Q: What are the starting sequences?

A: The target is a SirA-like protein from Bacillota, or possibly one domain of it: MPNILDARGRSCPEPVIITENAIKSNPNSSLKVLVDSYAAVENITRFVTKKGYNVNIEENNHEFTLNIKK

The binder is a nanobody, numbered sequentially along its chain rather than by an antibody scheme: QVQLVESGGGLVQAGGSLKVSCAASGRTSFFLLMAWFRQAPGKEREFVSGIDIFGDTNYADSVKGRFTISRDNTKNTVSLQMDSLKPEDTAVYYCAASSNYGANINWASVNYYWGQGTQVTVSS

Predicted complex (target, then binder):
């Protein structure tokens, strides 16, 4: 089961910081991050892809799930 | 279900301009990559232009300087402004989109969702 991080309702830059900390703790694990803003999607995607991760995104009712893995 | 719907195709004289647009729909549709491909009669489908969620663009050499891709992330739409059109630009233009993003994008080999296509015809 991947680590699941709920960053919905959090303001910039918290979603990226939470994601960064999870990656540092378990750099080879897959990660699922829940966000509710386009800005969080962009910022997290930019951050993790610069670190060599791939992103798949799912959207439902204006909420986004970022599936992050190497 | 994800649906991509193209619009704006038509007939135009050489040297003219045309804009094609694509709208995505569906409750689970948000895309990290959006692109345009085209297929002329008797030819293989070829990459034309792509744009990622950050606004970074890529163009096939044959259209660079003449075509401009743009997207609106809030509306999940992509457009292609085609200027200085030539008869060899005649093709069915397909909207393509992907929910996957990774380093070192090979735009031609991404696994896309596809639209039905819109015909662009450039007469001489």
């Amino acid at each position: 089961m991947p680590n699941i991080l709920d960053a919905r309702g959090r303001s910039c830059p918290e979603p990226v910081i939470i994601t960064e900390n999870a990656i540092k703790s378990n750099p080879n694990s897959s990660l699922k991050v829940l966000v509710d803003s386009y800005a969080a999607v962009e910022n997290i995607t930019r951050f993790v892809t610069k670190k060599g991760y791939n992103v798949n995104i799912e959207e439902n009712n204006h909420e986004f799930t970022l599936n992050i893995k190497k | 279900q994800v649906q991509l719907v193209e619009s704006g195709g038509g007939l135009v004289q050489a040297g003219g301009s045309l804009k094609v647009s694509c709208a995505a729909s569906g409750r689970t549709s948000f895309f990290l990559l959006m692109a345009w491909f085209r297929q002329a009669p008797g030819k293989e489908r070829e990459f034309v232009s792509g744009i990622d969620i950050f606004g970074d663009t890529n163009y096939a050499d044959s259209v660079k300087g003449r075509f401009t891709i743009s997207r609106d992330n809030t509306k999940n739409t992509v457009s292609l402004q085609m200027d200085s059109l030539k008869p060899e630009d005649t093709a069915v233009y397909y909207c393509a989109a992907s929910s996957n993003y990774g380093a070192n994008i090979n735009w031609a080999s991404v696994n896309y969702y596809w639209g039905q296509g819109t015909q662009v015809t450039v007469s001489s």

Q: Where does it sit?

A: The site spans a target helix carrying Tyr38, Glu42, Thr45, Arg46 and Thr49, and a strand running from Asn54 to Glu59. The binder's CDR1 lies against the strand and Tyr38, CDR2 meets the helix, and CDR3 pairs with the strand's backbone. All structures and outcomes here are computed, so experiments might show something different.

Q: What does p.Phe54Ile do in the binder's CDR2?

A: It gives a predicted loss. Phe54 packs against Glu42, Thr45 and Arg46 on the target helix, whereas isoleucine keeps only Arg46. The binder's Ile53 picks up Thr45, but the smaller side chain probably cannot cover the helix as the ring does. The starting design remains the template, the best design so far, on which each variant is built.

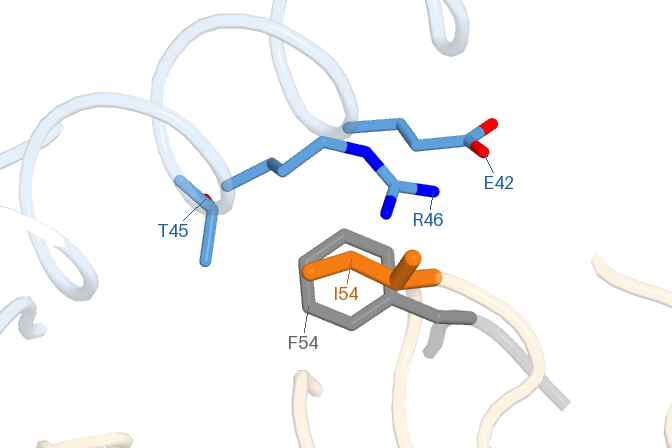
The p.Phe54Ile substitution, old side chain in gray and new in orange, with the target's Glu42, Thr45 and Arg46 in blue. Dashes in these pictures mark polar contacts in a single prediction; some don't hold up in repeat predictions, and the text doesn't count them.

Q: And p.Ser99Arg, in CDR3?

A: This variant is predicted to bind more tightly and becomes the template. Arginine gives up serine's hydrogen bond to the target's Asn56, but keeps the backbone pairing with Ile57 and now packs against that residue. The binder's Ile53 also reaches the target's Thr45. Arginine's length may supply useful packing, and its charge may suit a strand bearing Glu58 and Glu59, although no salt bridge appears.

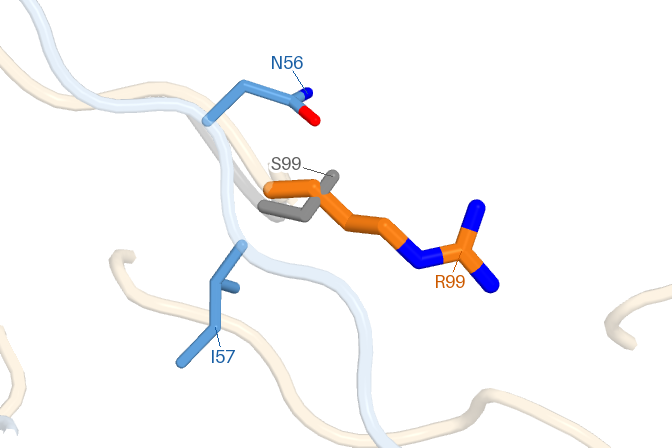
The p.Ser99Arg substitution beside the target's Asn56 and Ile57.

Q: What about p.Leu32Ile, in CDR1?

A: The predicted loss is large. Leu32 rests on the target's Val55 and Ile57, while isoleucine reaches only Ile57, and the binder's Ile53 slips off the target's Thr45. The two side chains are isomers, so shape is the likely cause: isoleucine branches closer to the backbone.

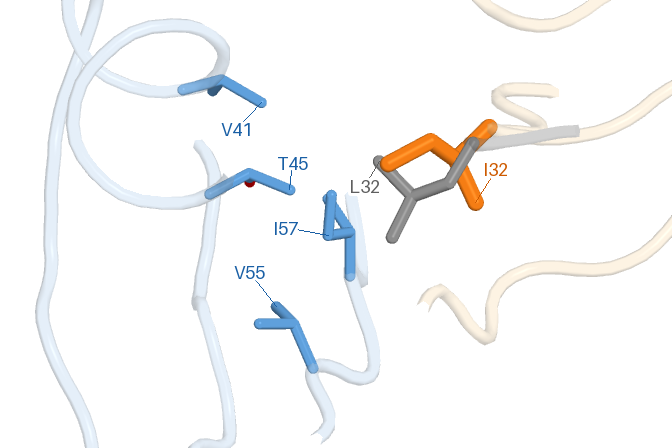
The p.Leu32Ile substitution with the target's Val41, Thr45, Val55 and Ile57.

Q: How does p.Arg99Lys compare?

A: It is predicted to be neutral, and arginine stays. Lysine keeps both the backbone pairing and the packing with the target's Ile57, suggesting that either long, positive side chain serves. The contact between the binder's Ile53 and the target's Thr45 disappears at no evident cost.

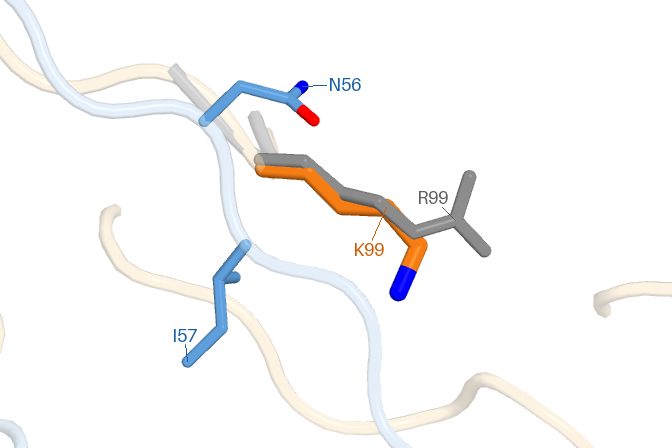
The p.Arg99Lys substitution next to the target's Asn56 and Ile57.

Q: What happens with p.Thr28Val, p.Leu32Ile and p.Tyr101Ser together?

A: The variant is a far poorer predicted binder, with no reliable placement on the target. In the template, Thr28 of CDR1 only grazes the target's Glu59, but Tyr101 of CDR3 covers Thr45 and Thr49 and pairs with the Val55 backbone. Losing that ring may add to the damage, though p.Leu32Ile is already costly alone.

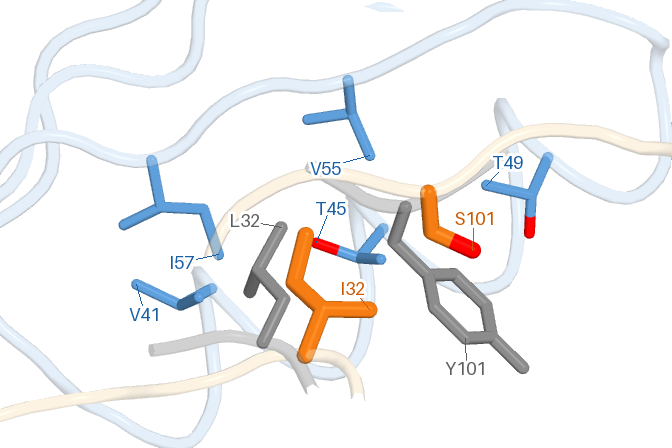
The p.Tyr101Ser and p.Leu32Ile substitutions with the target's Val41, Thr45, Thr49, Val55 and Ile57.

Q: And p.Phe54Tyr?

A: It is predicted to be strongly deleterious. Tyrosine still packs on the target's Glu42 and Arg46 and adds hydrogen bonds there, including to the helix backbone. However, both it and the binder's Ile53 lose touch with Thr45. Accommodating the hydroxyl may shift the ring, a reminder that extra hydrogen bonds need not repay lost packing.

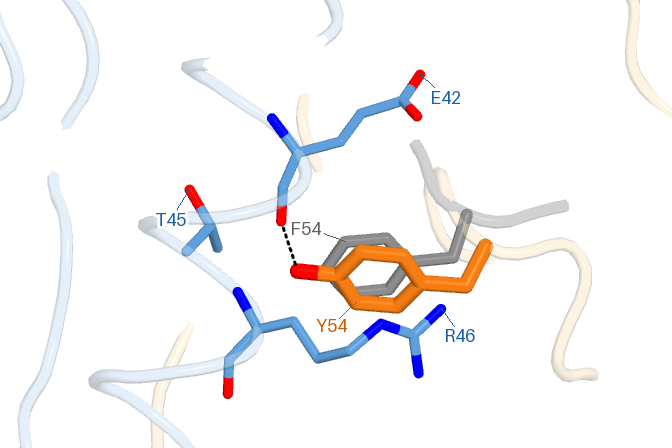
The p.Phe54Tyr substitution against the target's Glu42, Thr45 and Arg46.

Q: What does p.Ala103Pro do in CDR3?

A: It brings a predicted gain and joins Arg99 in the template. Alanine merely brushes the target's Thr49 and Asn54, while proline packs against Thr49 and Gly52, where the helix gives way to a loop. Its ring adds nonpolar surface and may also steady CDR3.

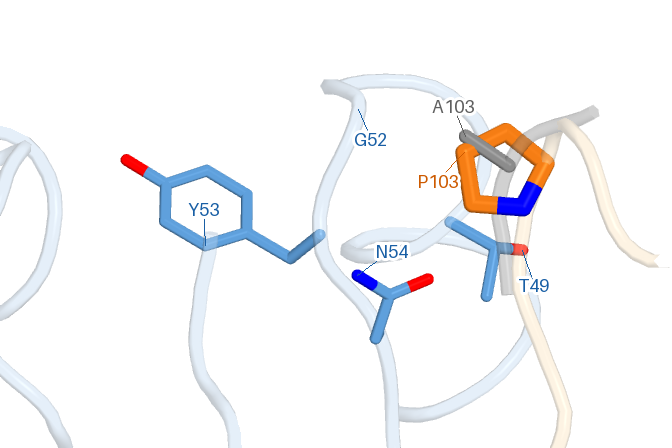
The p.Ala103Pro substitution near the target's Thr49, Gly52, Tyr53 and Asn54.

Q: How do p.Ser29Tyr, p.Arg99Ser and p.Tyr101Phe fare together?

A: This variant is predicted to bind more weakly. Position 29 in CDR1 trades a backbone hydrogen bond to the target's Glu59 for packing on Tyr38. Ser99 regains the bond to the target's Asn56 and stays against Ile57, while Phe101 preserves tyrosine's contacts with Thr49 and Val55. Undoing the favorable arginine may contribute, but the effects cannot be separated.

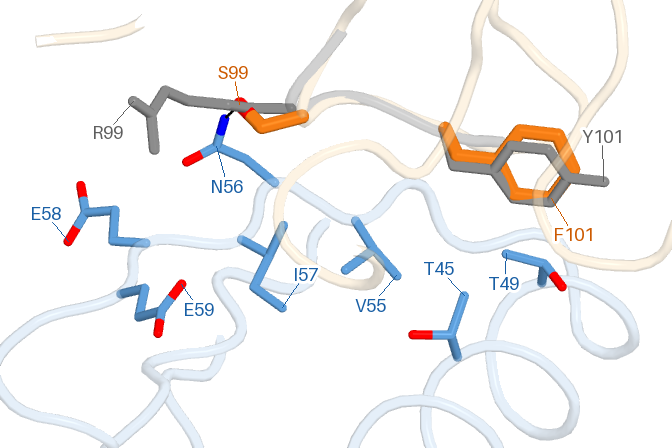
The p.Arg99Ser and p.Tyr101Phe substitutions with the target's Thr45, Thr49 and Val55 through Glu59.

Q: What about p.Phe54Val?

A: The result is a predicted loss. Valine touches the target's Glu42 and Arg46 but misses Thr45, and the binder's Pro103 comes off Thr49. Isoleucine and tyrosine at position 54 also miss Thr45, so phenylalanine's reach to it is a plausible common explanation.

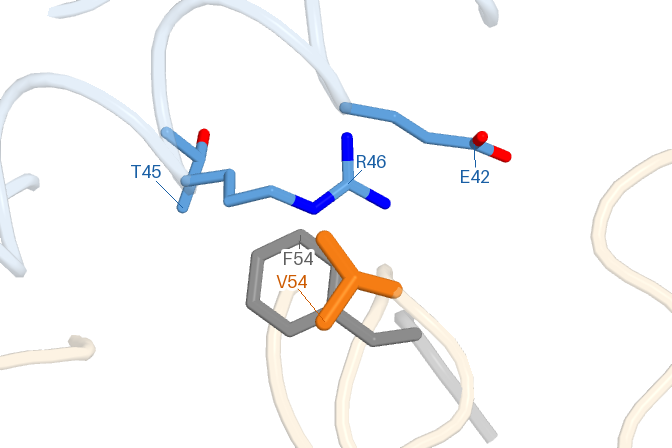
The p.Phe54Val substitution facing the target's Glu42, Thr45 and Arg46.

Q: And p.Ile53Phe with p.Arg99Ser and p.Pro103Ser?

A: The combination is predicted to bind much more weakly. Phe53 in CDR2 keeps the target's Glu42 but exchanges Thr45 for Tyr38 and Val41. Ser99 retains only the backbone pairing, and Ser103 makes just glancing contact. The binder's Phe30 and Tyr101 gain packing on the helix, yet its Ser29 and Leu32 lose the target's Glu59 and Val55, respectively. Two favorable residues go at once, so the new ring cannot be singled out.

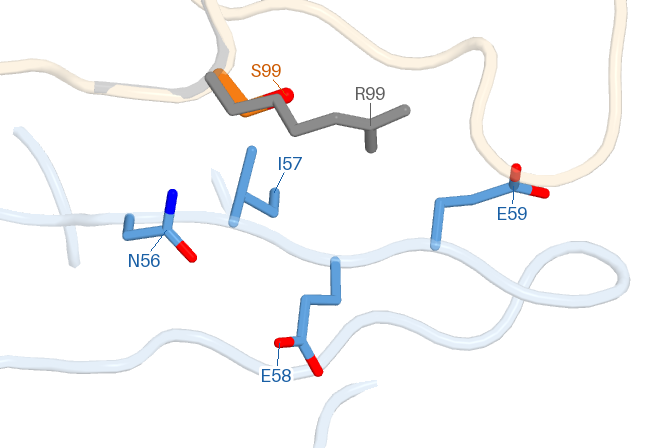
The p.Arg99Ser substitution alongside the target's Asn56, Ile57, Glu58 and Glu59.

Q: What comes of p.Thr28Asn, p.Ile53Leu and p.Gly102Pro?

A: The variant is a better predicted binder, and all three enter the template. Where Thr28 packs on the target's Glu59, Asn28 hydrogen-bonds to that residue's backbone and packs on Glu58. Leu53 keeps isoleucine's contacts with the target's Glu42 and Thr45. Pro102, like glycine, hardly meets the target, but the binder's Tyr101 regains Thr45 and its Pro103 moves from Thr49 to Asn54. The new bond and a stiffer CDR3 are both plausible contributors, and no substitution can take sole credit.

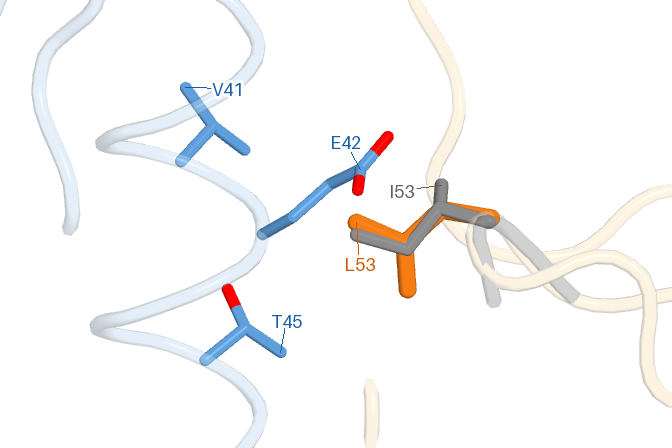
The p.Ile53Leu substitution with the target's Val41, Glu42 and Thr45.

Q: What about p.Phe30Met, p.Leu32Ile and p.Tyr101Asp?

A: They give a large predicted loss, and the binder has no dependable pose. In the template, Phe30 of CDR1 nestles among the target's Tyr38, Ile57, Glu59 and Phe64. This variant removes that ring, repeats the unfavorable Ile32 and puts a charge in place of the Tyr101 ring, so several causes are possible.

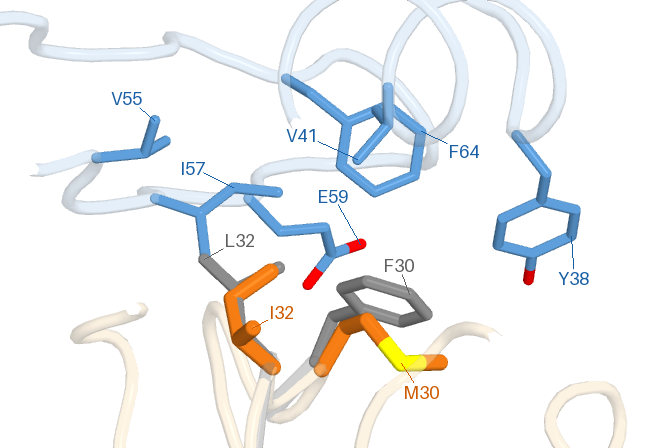
The p.Phe30Met and p.Leu32Ile substitutions laid onto the template's pose, with the target's Tyr38, Val41, Val55, Ile57, Glu59 and Phe64.

Q: And p.Phe30His, p.Tyr101Glu and p.Pro103Arg?

A: Together they are predicted to be strongly deleterious, again leaving the placement uncertain. Histidine brings polarity to a largely hydrophobic patch, glutamate replaces the ring lying over the target's Thr45 and Thr49, and arginine replaces the proline against Gly52 and Asn54. Lost nonpolar packing is a reasonable guess, but no trustworthy contacts confirm it.

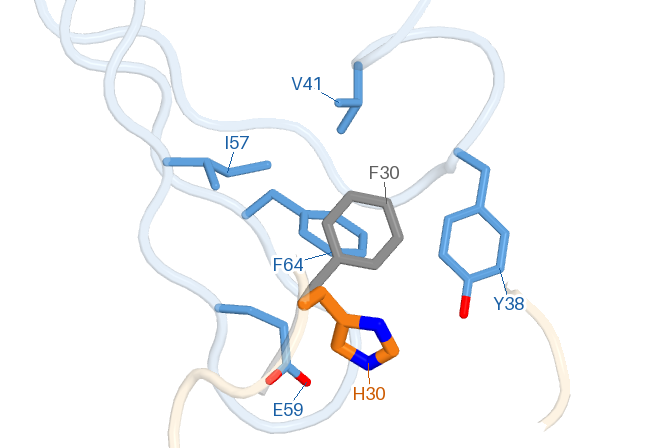
The p.Phe30His substitution laid onto the template's pose, among the target's Tyr38, Val41, Ile57, Glu59 and Phe64.

Q: How does p.Leu32Met fare?

A: Predicted binding is essentially unchanged, and the template keeps leucine. Methionine packs on both Val55 and Ile57 of the target, as leucine does. Unlike isoleucine, neither branches at the first side-chain carbon, which supports the idea that reach and shape matter here.

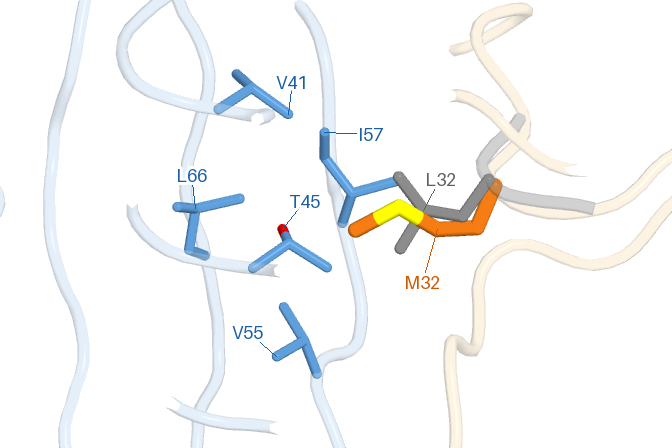
The p.Leu32Met substitution with the target's Val41, Thr45, Val55, Ile57 and Leu66.

Q: What do p.Phe30Leu, p.Arg99Ser and p.Pro102Gly do?

A: They make a much poorer predicted binder. Leu30 keeps the target's Tyr38, Ile57 and Phe64 and swaps Glu59 for Val41, while the binder's Ser29 bonds to Glu59. Ser99 no longer packs on the target's Ile57. Gly102 remains peripheral, and neighboring Pro103 loses the target's Asn54. A missing ring, a shorter side chain and a looser loop could each contribute.

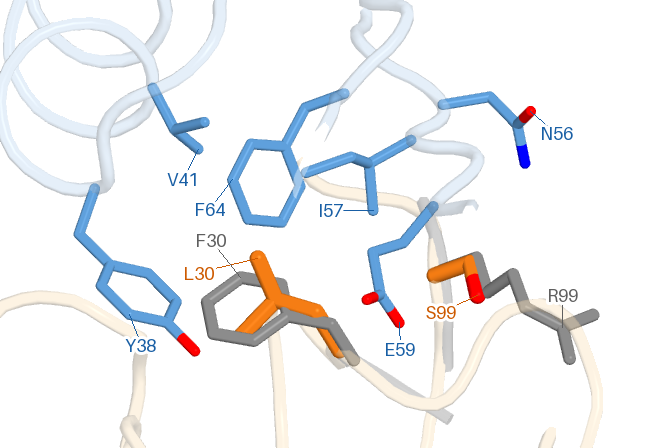
The p.Phe30Leu and p.Arg99Ser substitutions with the target's Tyr38, Val41, Asn56, Ile57, Glu59 and Phe64.

Q: And p.Asn28Thr, p.Asn100Ser and p.Pro102Gly?

A: This variant is predicted to bind more weakly. Thr28 packs on the target's Glu59, giving up the bond to its backbone and the contact with Glu58. The binder's Phe30 trades packing on Glu59 for a backbone hydrogen bond. Ser100 in CDR3 preserves the bond to the target's Asn56, but with Gly102 present, Pro103 again loses Asn54. This fits a benefit from Asn28 or Pro102 without isolating either.

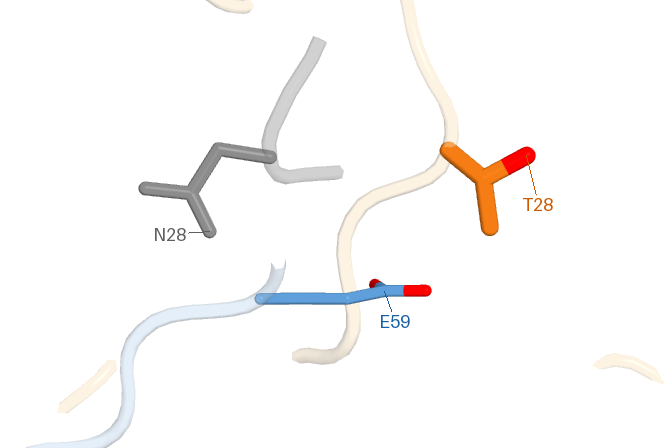
The p.Asn28Thr substitution by the target's Glu59, with the old binder laid onto the new pose.

Q: What about p.Leu32Gly, p.Phe54Tyr and p.Asn100Leu?

A: A large predicted loss follows. Gly32 leaves the target's Val55 and scarcely reaches Ile57. Tyr54 again makes hydrogen bonds to the helix while missing Thr45, and Leu100 packs on the target's Asn56 without bonding to it. Since p.Phe54Tyr is strongly unfavorable alone, the cost of the others is unclear.

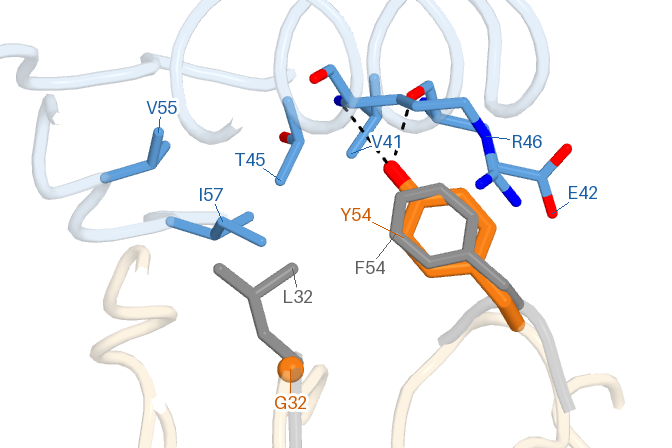
The p.Phe54Tyr and p.Leu32Gly substitutions with the target's Val41, Glu42, Thr45, Arg46, Val55 and Ile57.

Q: Which design is best overall?

A: The one carrying p.Thr28Asn, p.Ile53Leu, p.Ser99Arg, p.Gly102Pro and p.Ala103Pro. It is predicted to bind much more tightly than the start, with a confidently modelled interface.

Its sequence is: QVQLVESGGGLVQAGGSLKVSCAASGRNSFFLLMAWFRQAPGKEREFVSGIDLFGDTNYADSVKGRFTISRDNTKNTVSLQMDSLKPEDTAVYYCAASRNYPPNINWASVNYYWGQGTQVTVSS

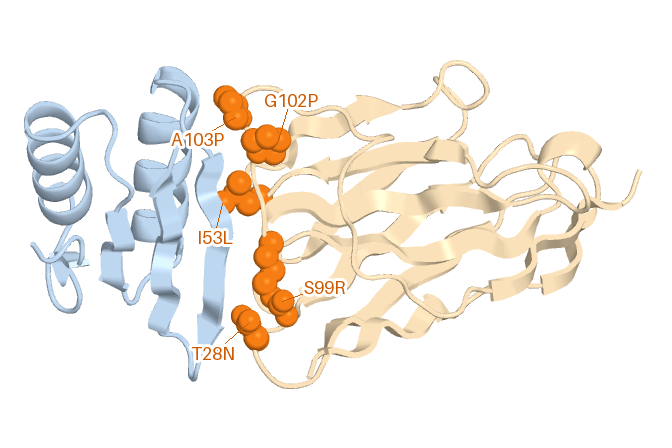
The final complex, target in pale blue and binder in pale orange, with side chains that differ from the start as orange spheres.

Q: What does this target want from a binder?

A: The predictions favor well-fitted nonpolar packing around a backbone pairing with the target's Val55 and Ile57. The clearest preferences are phenylalanine at binder position 54, spanning the target's Glu42, Thr45 and Arg46; leucine or methionine at 32, reaching Val55 and Ile57; arginine or lysine at 99, along Ile57; and proline at 103, by Gly52.

Evidence from combined substitutions is less direct. It supports keeping the binder's rings at 30 and 101, a hydrogen-bonding side chain at 100 for the target's Asn56, and the binder's Asn28, Leu53 and Pro102 as a group.

The predictions argue against isoleucine at 32 and against isoleucine, valine or tyrosine at 54. More tentatively, they disfavor small or acidic residues at 101 and a return to glycine at 102.